# Designing a minibinder for Asp3

The target was accessory secretory protein Asp3 from Streptococcus.

Target sequence: MFRNKKSEILWGLNHKAYMYGSKIVKRQDGSVQFYNPLVPSGTEIQSWVAIQNYQADRTQPALPLLKKGHSYDLTANLEAVPTGSVFLKVSFLDRYDNEIKQLIEKSTHMTFIYPHEAYTYRISLLSAGVKELDFYNLKLEETGEEHV

Starting binder sequence: QSEEEEYKEFIKEYKEEYEELEKKYGLGNMIIYEGDPANNEDEMEYMKQSLKANKAYLKKKKEGASEEDEEEYHREMEEIERAFEEKRRRRAAQ

A model of the two together, with the target as the first chain:
């Protein structure tokens, strides 16, 4: 019953995106057209977090809480120019915001196990030379029960 | 006359303003919200506020913005965006 929970994550806040020299069009459905011919390779185009500890937080965290030891599929529904110019990164963090593990895929799809030692996680889109990006959403779906 | 025509003219002028910023400062940070043609006042206000913040920032960037200038710009844009999203949430809850 509760196994295949699927979450949709939209672009979110533009201030989290790489803004220097960027032209961004946000559509009514929450999709985004991003254009910047000068993005350095390795730059985080946009990022999302699961836990925010702000007292007057007016913006909710974009990412759902995950179950330790469970498996997940992450899909980024986007179109990049040039083709293949956006990578997926997932960072697993401890309580002090130190990265304890990271995963990078040279595609728009990733599977991973949420580490037992992770306090939280962060998802990023990395440029591998992107000039134009049509971003629709991320889909995050639980695919397996706890692994030993 | 209609809200749709007012919005379209606003978008045309907004884009022209950013083109001028790009000519003057090299590159602009342009954000457009494609609003509901029948209900777009909040989107236009957001875009006006972001334009004002971007103008100030692009001038500082050309002059050699400090790390503190960069942080202030991002904080200002975050506040503008949070205020707009709150209005959108209230509108959607009706």

Every structure here was computed, and every gain, loss or tie is an estimate rather than a measurement.

## The loop before the binder's strand

Trial 1 made the change Asn29→Val in a binder loop, and it came out ahead in the prediction. Asparagine had rested against target Met19 and hydrogen-bonded to the backbone of Met19 and Gly21. Valine, unable to make those side-chain bonds, packed against Met19 and Ser22. Elsewhere, binder Glu70 gained a hydrogen bond to target Tyr20, while binder Ile31 and Lys61 lost contact with Met19 and Tyr20, respectively. These trades left the cause of the gain unclear. The variant became the running best.

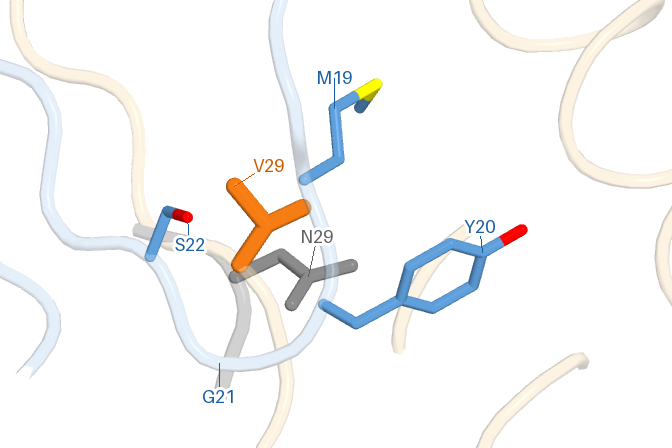
Binder Asn29→Val, with the old side chain in gray, the new one in orange, and target Met19, Tyr20, Gly21 and Ser22 in blue. In every panel, a dashed line is a polar contact in that particular model; some don't hold up in repeat predictions, and the text doesn't count them.

## The strand and its neighboring helices

In trial 2, Ile32→Tyr in the binder's strand ranked far lower. Ile32 had formed backbone hydrogen bonds with target Ile24 and Lys26, pairing the two proteins as in a β-sheet. With tyrosine, the binder could not be placed reliably. Isoleucine branches at its β-carbon and suits an extended backbone, so this strand may have depended on its shape.

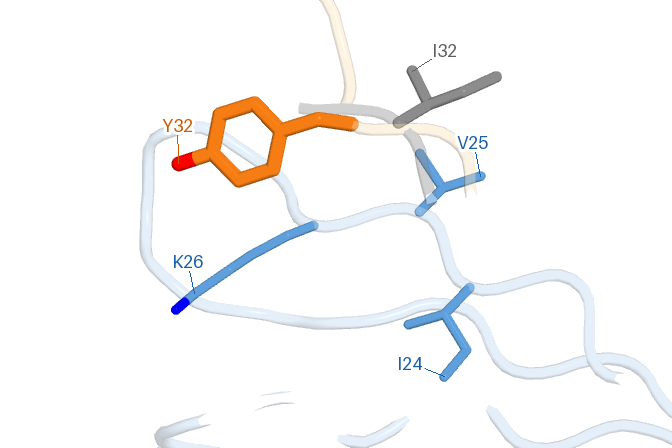
Binder Ile32→Tyr beside target Ile24, Val25 and Lys26.

Trial 3 tested Glu81→Met in the binder's third helix, which the calculation strongly disfavored. The glutamate had lain against target Leu13 and Asn14 and hydrogen-bonded to the backbone of Asn14 and His15. The variant had no dependable modelled position. Methionine offers similar reach but no carboxylate to accept bonds from backbone NH groups, which probably mattered at this target loop.

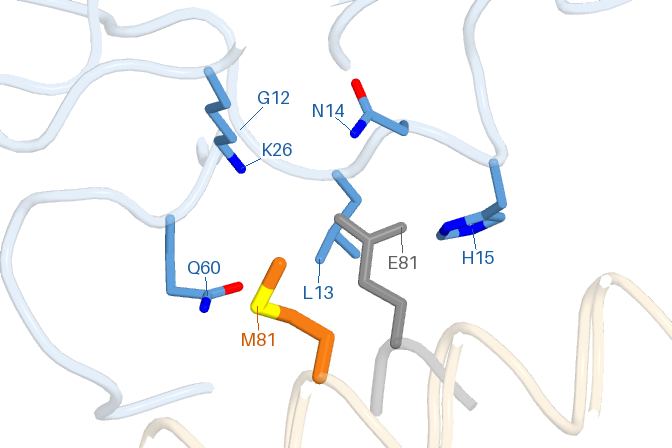
Binder Glu81→Met near target Leu13, Asn14 and His15.

Tyr33→Lys, the strand change of trial 4, was predicted to weaken binding greatly. The tyrosine had packed against target Lys26, and without it the arrangement of the complex became uncertain. An aromatic ring makes a good surface for the hydrocarbon stem of a lysine, and its loss may have been compounded by bringing two positive charges together.

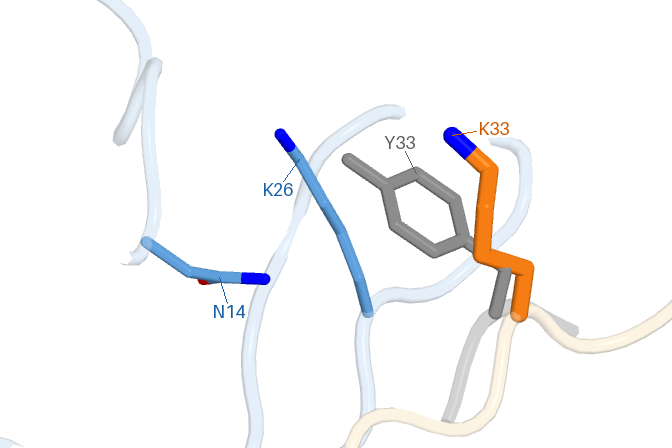
Binder Tyr33→Lys with target Asn14 and Lys26.

Trial 5 shortened Ile31→Val in the same strand and came out far behind in the prediction. Ile31 had touched target Asn14, whereas the valine variant gave no trustworthy docking. The change removed just one carbon, suggesting a need for close packing, although that contact alone did not explain so large an effect.

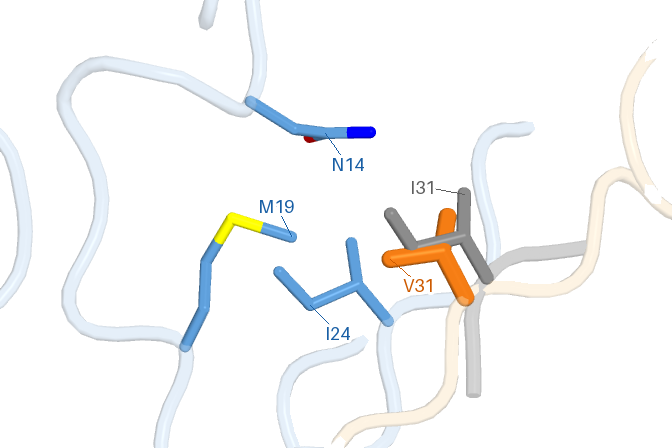
Binder Ile31→Val among target Asn14, Met19 and Ile24.

In trial 6, Glu34→Leu, in the loop just past the strand, ranked lower. Glutamate had packed against target Val25 and shared a backbone hydrogen bond with Lys26. Leucine only grazed both. Despite the hydrophobic neighbor, a greasier side chain seemed to hold this end of the pairing less well.

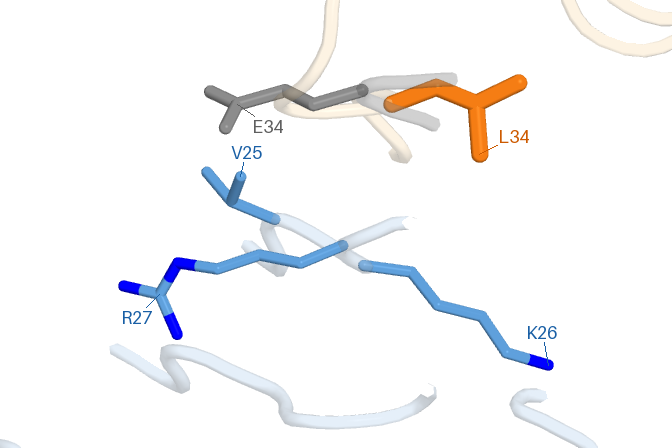
Binder Glu34→Leu next to target Val25, Lys26 and Arg27.

Trial 7 introduced Glu85→Ser in the third helix and was predicted to destabilize the complex substantially. Glu85 had only brushed target Leu13, yet the variant could not be positioned with confidence. Such a faint contact did not account for the result. Serine's weaker helix preference or the lost negative charge may have contributed.

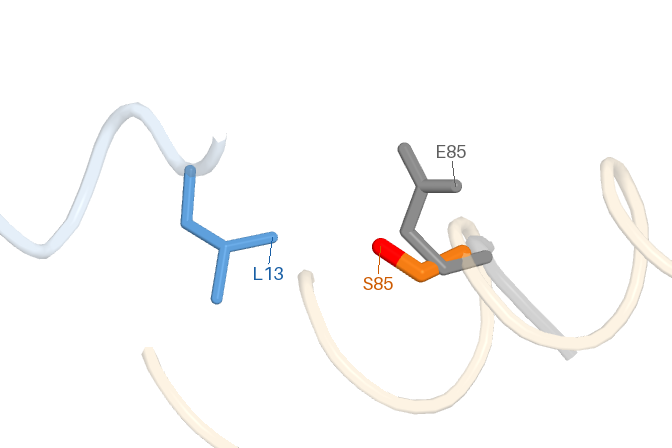
Binder Glu85→Ser near target Leu13, with the variant laid onto the earlier design's pose.

Trial 8 combined Glu22→Lys in the binder's first helix with Ile32→Glu in its strand, and the pair ranked far lower. Glu22 had formed a salt bridge with target Lys23, and Ile32 had paired with the target backbone at Ile24 and Lys26. No reliable complex emerged. Reversing a charge and making the strand more polar were both plausible costs, but this trial could not separate them.

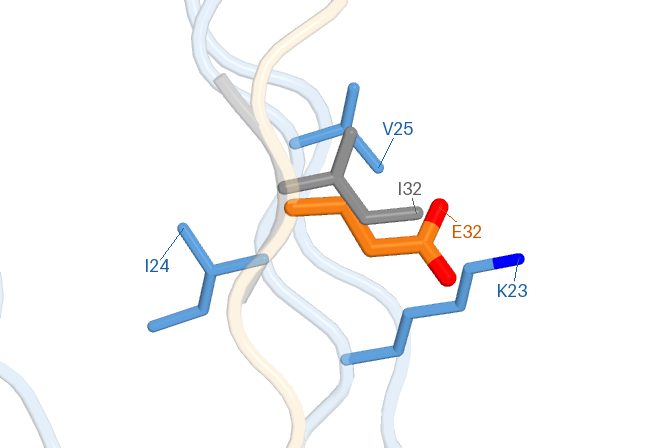
Binder Ile32→Glu with target Lys23, Ile24 and Val25.

The change in trial 9, Met30→Phe in the strand, was heavily disfavored by the calculation. Met30 had made backbone hydrogen bonds with target Ser22 and Ile24 while its side chain lay along Lys23. Phenylalanine left the binding mode unresolved, perhaps because a rigid ring could not follow the surface as a flexible chain did.

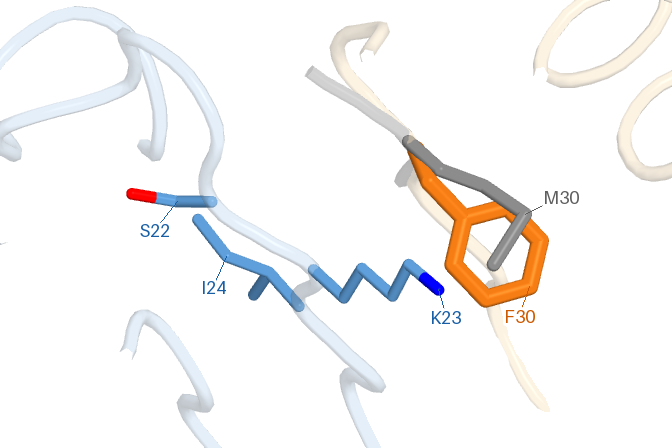
Binder Met30→Phe beside target Ser22, Lys23 and Ile24.

Trial 10 tried Met30→Gln, which also came out behind in the prediction, though less severely. Again the placement was uncertain. Glutamine kept methionine's approximate length and flexibility but ended in a polar amide. Together, the two variants suggested that lying along target Lys23 called for a side chain both pliable and nonpolar.

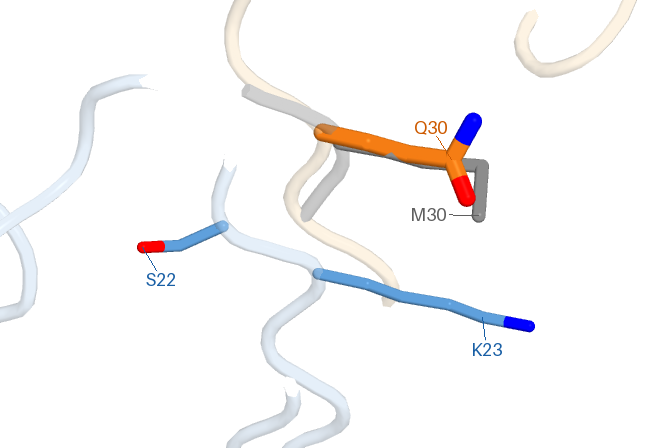
Binder Met30→Gln beside target Ser22 and Lys23.

## The first helix and the following loop

In trial 11, Tyr18→Asp in the first helix left predicted binding about the same. Tyrosine had made no lasting target contact, whereas aspartate formed a salt bridge with Lys23. Binder Tyr46 also gained a hydrogen bond to target Asn14, and binder Tyr57 and Tyr73 settled against target Tyr20. The added contacts brought no clear advantage, possibly because exposed salt bridges compete with water, and the change was not kept.

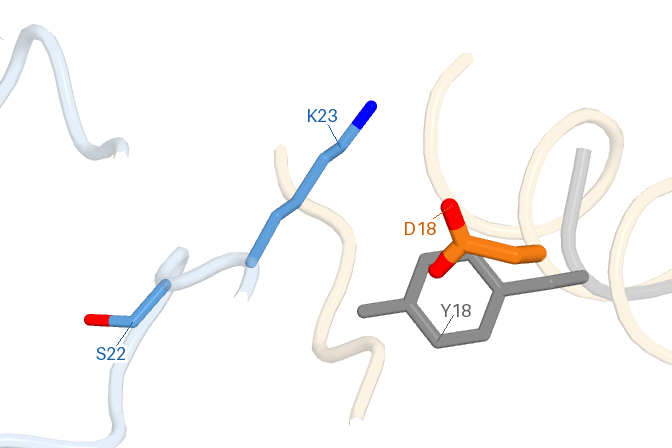
Binder Tyr18→Asp near target Ser22 and Lys23.

Trial 12 paired Gly28→Val in the loop with Ile80→Leu in the third helix, and was predicted to strengthen binding greatly. Gly28 had only skimmed target Met19, Gly21 and Ser22, while Val28 made a hydrogen bond through its backbone to Lys23. Neither residue at position 80 contacted the target consistently. Binder Ile31 regained target Met19, and binder Glu85 and Glu86 packed against Leu13 and Thr59, respectively, though the bond from Glu70 to Tyr20 disappeared.

Valine may have restrained the loop and leucine may have steadied the helix, but neither was tested alone. Both joined Val29 in the running best.

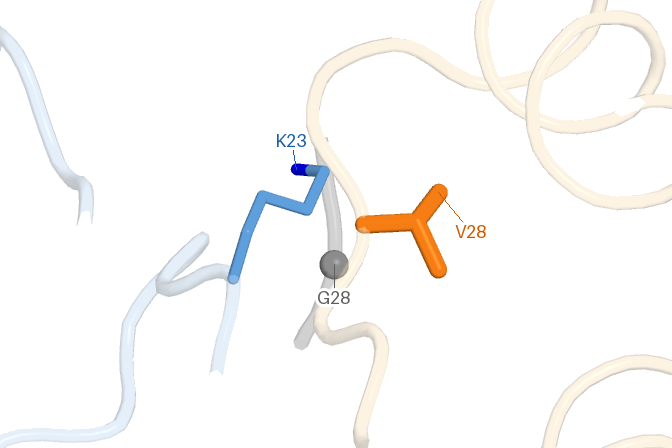
Binder Gly28→Val with target Lys23.

## The far end of the strand

Trial 13 made the change Glu34→Ser, which ranked far below the new running best. Glutamate now packed against both Val25 and Arg27 of the target. Serine kept the Arg27 contact and the backbone bond to Lys26 but lost Val25. Binder Asp36 picked up target Gln28, while binder Val28 lost its bond to Lys23. Considered alongside leucine, this suggested that glutamate's length and its negative charge near Arg27 were useful.

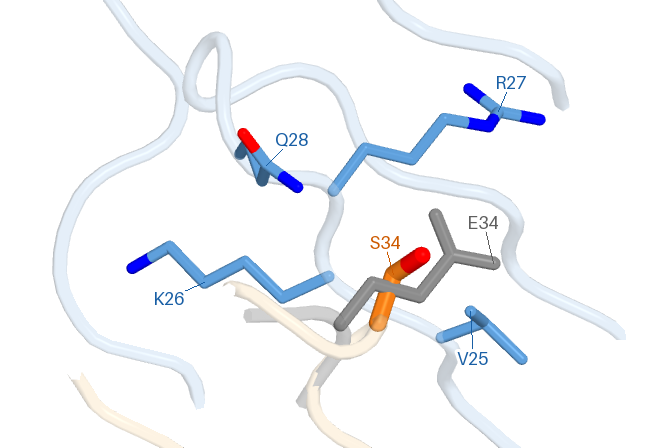
Binder Glu34→Ser with target Val25, Lys26, Arg27 and Gln28.

In trial 14, Tyr33→Asp was predicted to destabilize the complex markedly. Tyrosine had packed against target Lys26 and, in this running best, hydrogen-bonded to Asn14. Aspartate retained only the Lys26 contact. New contacts from binder Glu34 and Arg82 to target Gln28 and Ala56 did not compensate, and binder Glu86 left Thr59. Since both charges had fared poorly here, the ring probably mattered more than charge matching.

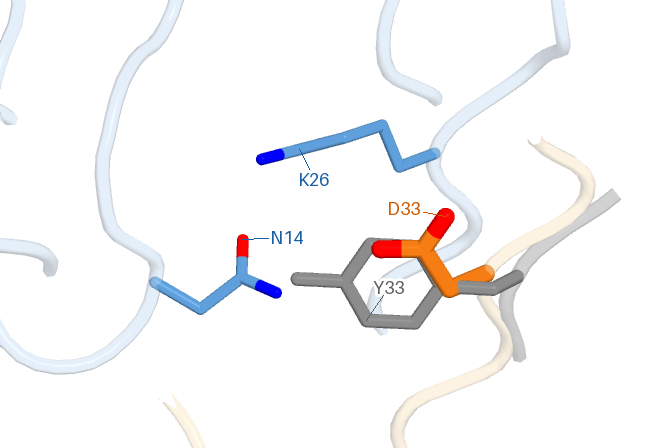
Binder Tyr33→Asp with target Asn14 and Lys26.

Trial 15 tested Ile32→Glu alone, and it came out far behind in the prediction. Glutamate preserved the backbone bonds to target Ile24 and Lys26 and the packing on Val25. However, binder Val28 lost its bond to Lys23 and binder Glu34 lost Val25, while binder Asp36 gained target Gln28. A charged side chain probably suited both the strand and the nonpolar Val25 less well than isoleucine did.

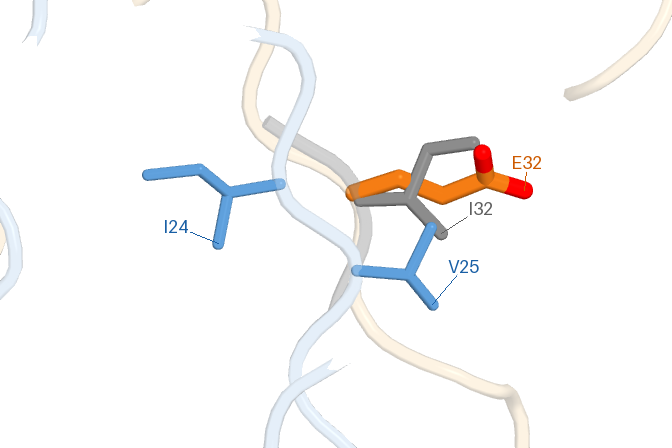
Binder Ile32→Glu beside target Ile24 and Val25.

## The flanking loops and the third helix

Trial 16 made the reversal Val29→Asn, which the calculation strongly favored. Valine had simply packed against target Met19. Asparagine kept that contact and hydrogen-bonded to the backbone of Met19, Tyr20, Gly21 and Ser22, a longer stretch than in the starting design. Binder His74 gained target Tyr20, and binder Glu86 lost Thr59. The contrast with trial 1 suggested that Val28, Leu80 or both had changed the setting so that the amide fitted better. This variant became the running best.

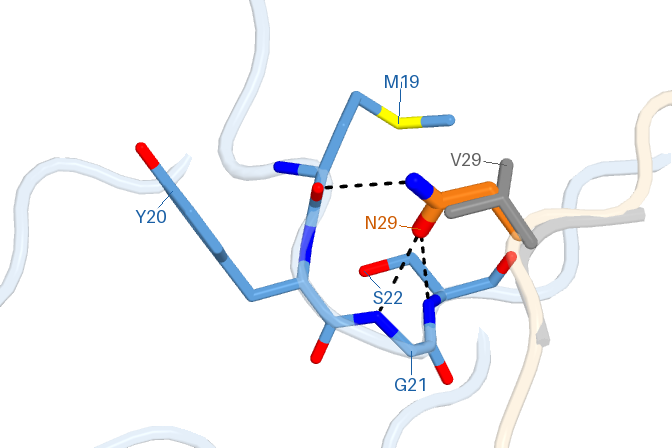
Binder Val29→Asn with target Met19, Tyr20, Gly21 and Ser22.

Trial 17 joined Glu34→Val after the strand with Glu81→Tyr in the third helix, and ranked lower. Val34 kept the backbone bond to target Lys26 but lost the packing on Val25 and Arg27. Tyr81 gave up glutamate's hydrogen bonds to Asn14 and His15 and made only glancing contact with Leu13 and Lys26. Binder His74 lost target Tyr20, and binder Glu85 lost a salt bridge to Lys26, although binder Leu27, Ile31 and Asp36 gained contacts. Either change could have caused the decline.

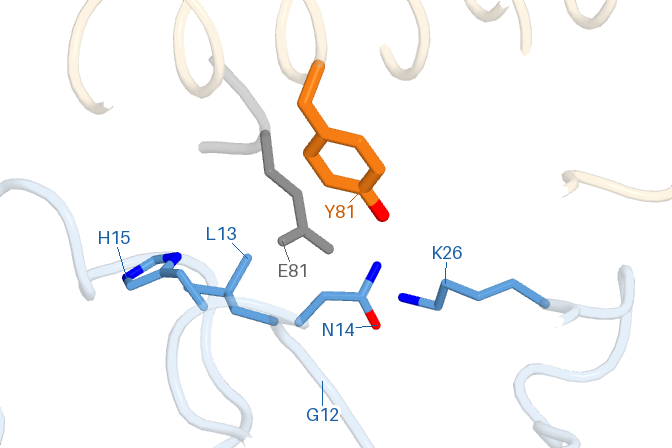
Binder Glu81→Tyr near target Leu13, Asn14, His15 and Lys26.

## What Asp3 wants from a binder

The best design came from trial 16. It differed from the start only by Gly28→Val and Ile80→Leu, ranked far higher, and had a confidently predicted interface.

Final binder sequence: QSEEEEYKEFIKEYKEEYEELEKKYGLVNMIIYEGDPANNEDEMEYMKQSLKANKAYLKKKKEGASEEDEEEYHREMEELERAFEEKRRRRAAQ

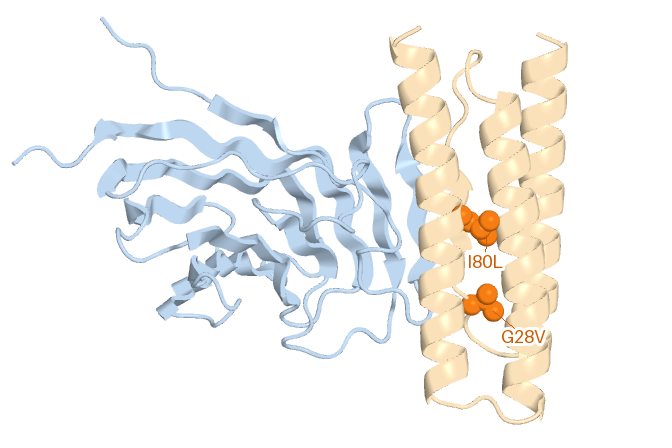
The final complex, with the target in pale blue, the binder in pale orange, and the side chains that differ from the start as orange spheres.

The predictions favored a binder strand paired with the target backbone from Ser22 to Lys26. Along it, they preferred flexible, nonpolar Met30 against target Lys23, isoleucine at position 31 against Asn14, His15 and Met19, β-branched Ile32 against Val25, and aromatic Tyr33 against Lys26. Just beyond, long, acidic Glu34 lay against target Val25 and Arg27. Before the strand, Asn29 was preferred for bonding to the target's Met19–Ser22 backbone once Val28 and Leu80 were present.

The helices supplied acidic partners. Binder Glu81 hydrogen-bonded to target Asn14 and His15, while binder Glu22, Glu78 and Glu85 formed salt bridges with target Lys23, Lys16 and Lys26, respectively. Of these, only Glu81 and Glu85 were tested individually.

The calculations argued against rings at binder positions 30 and 32, polar or charged replacements at 30, 32 and 33, shortening Ile31, and giving up the glutamates at 34, 81 and 85. An extra salt bridge to target Lys23 brought no clear predicted gain.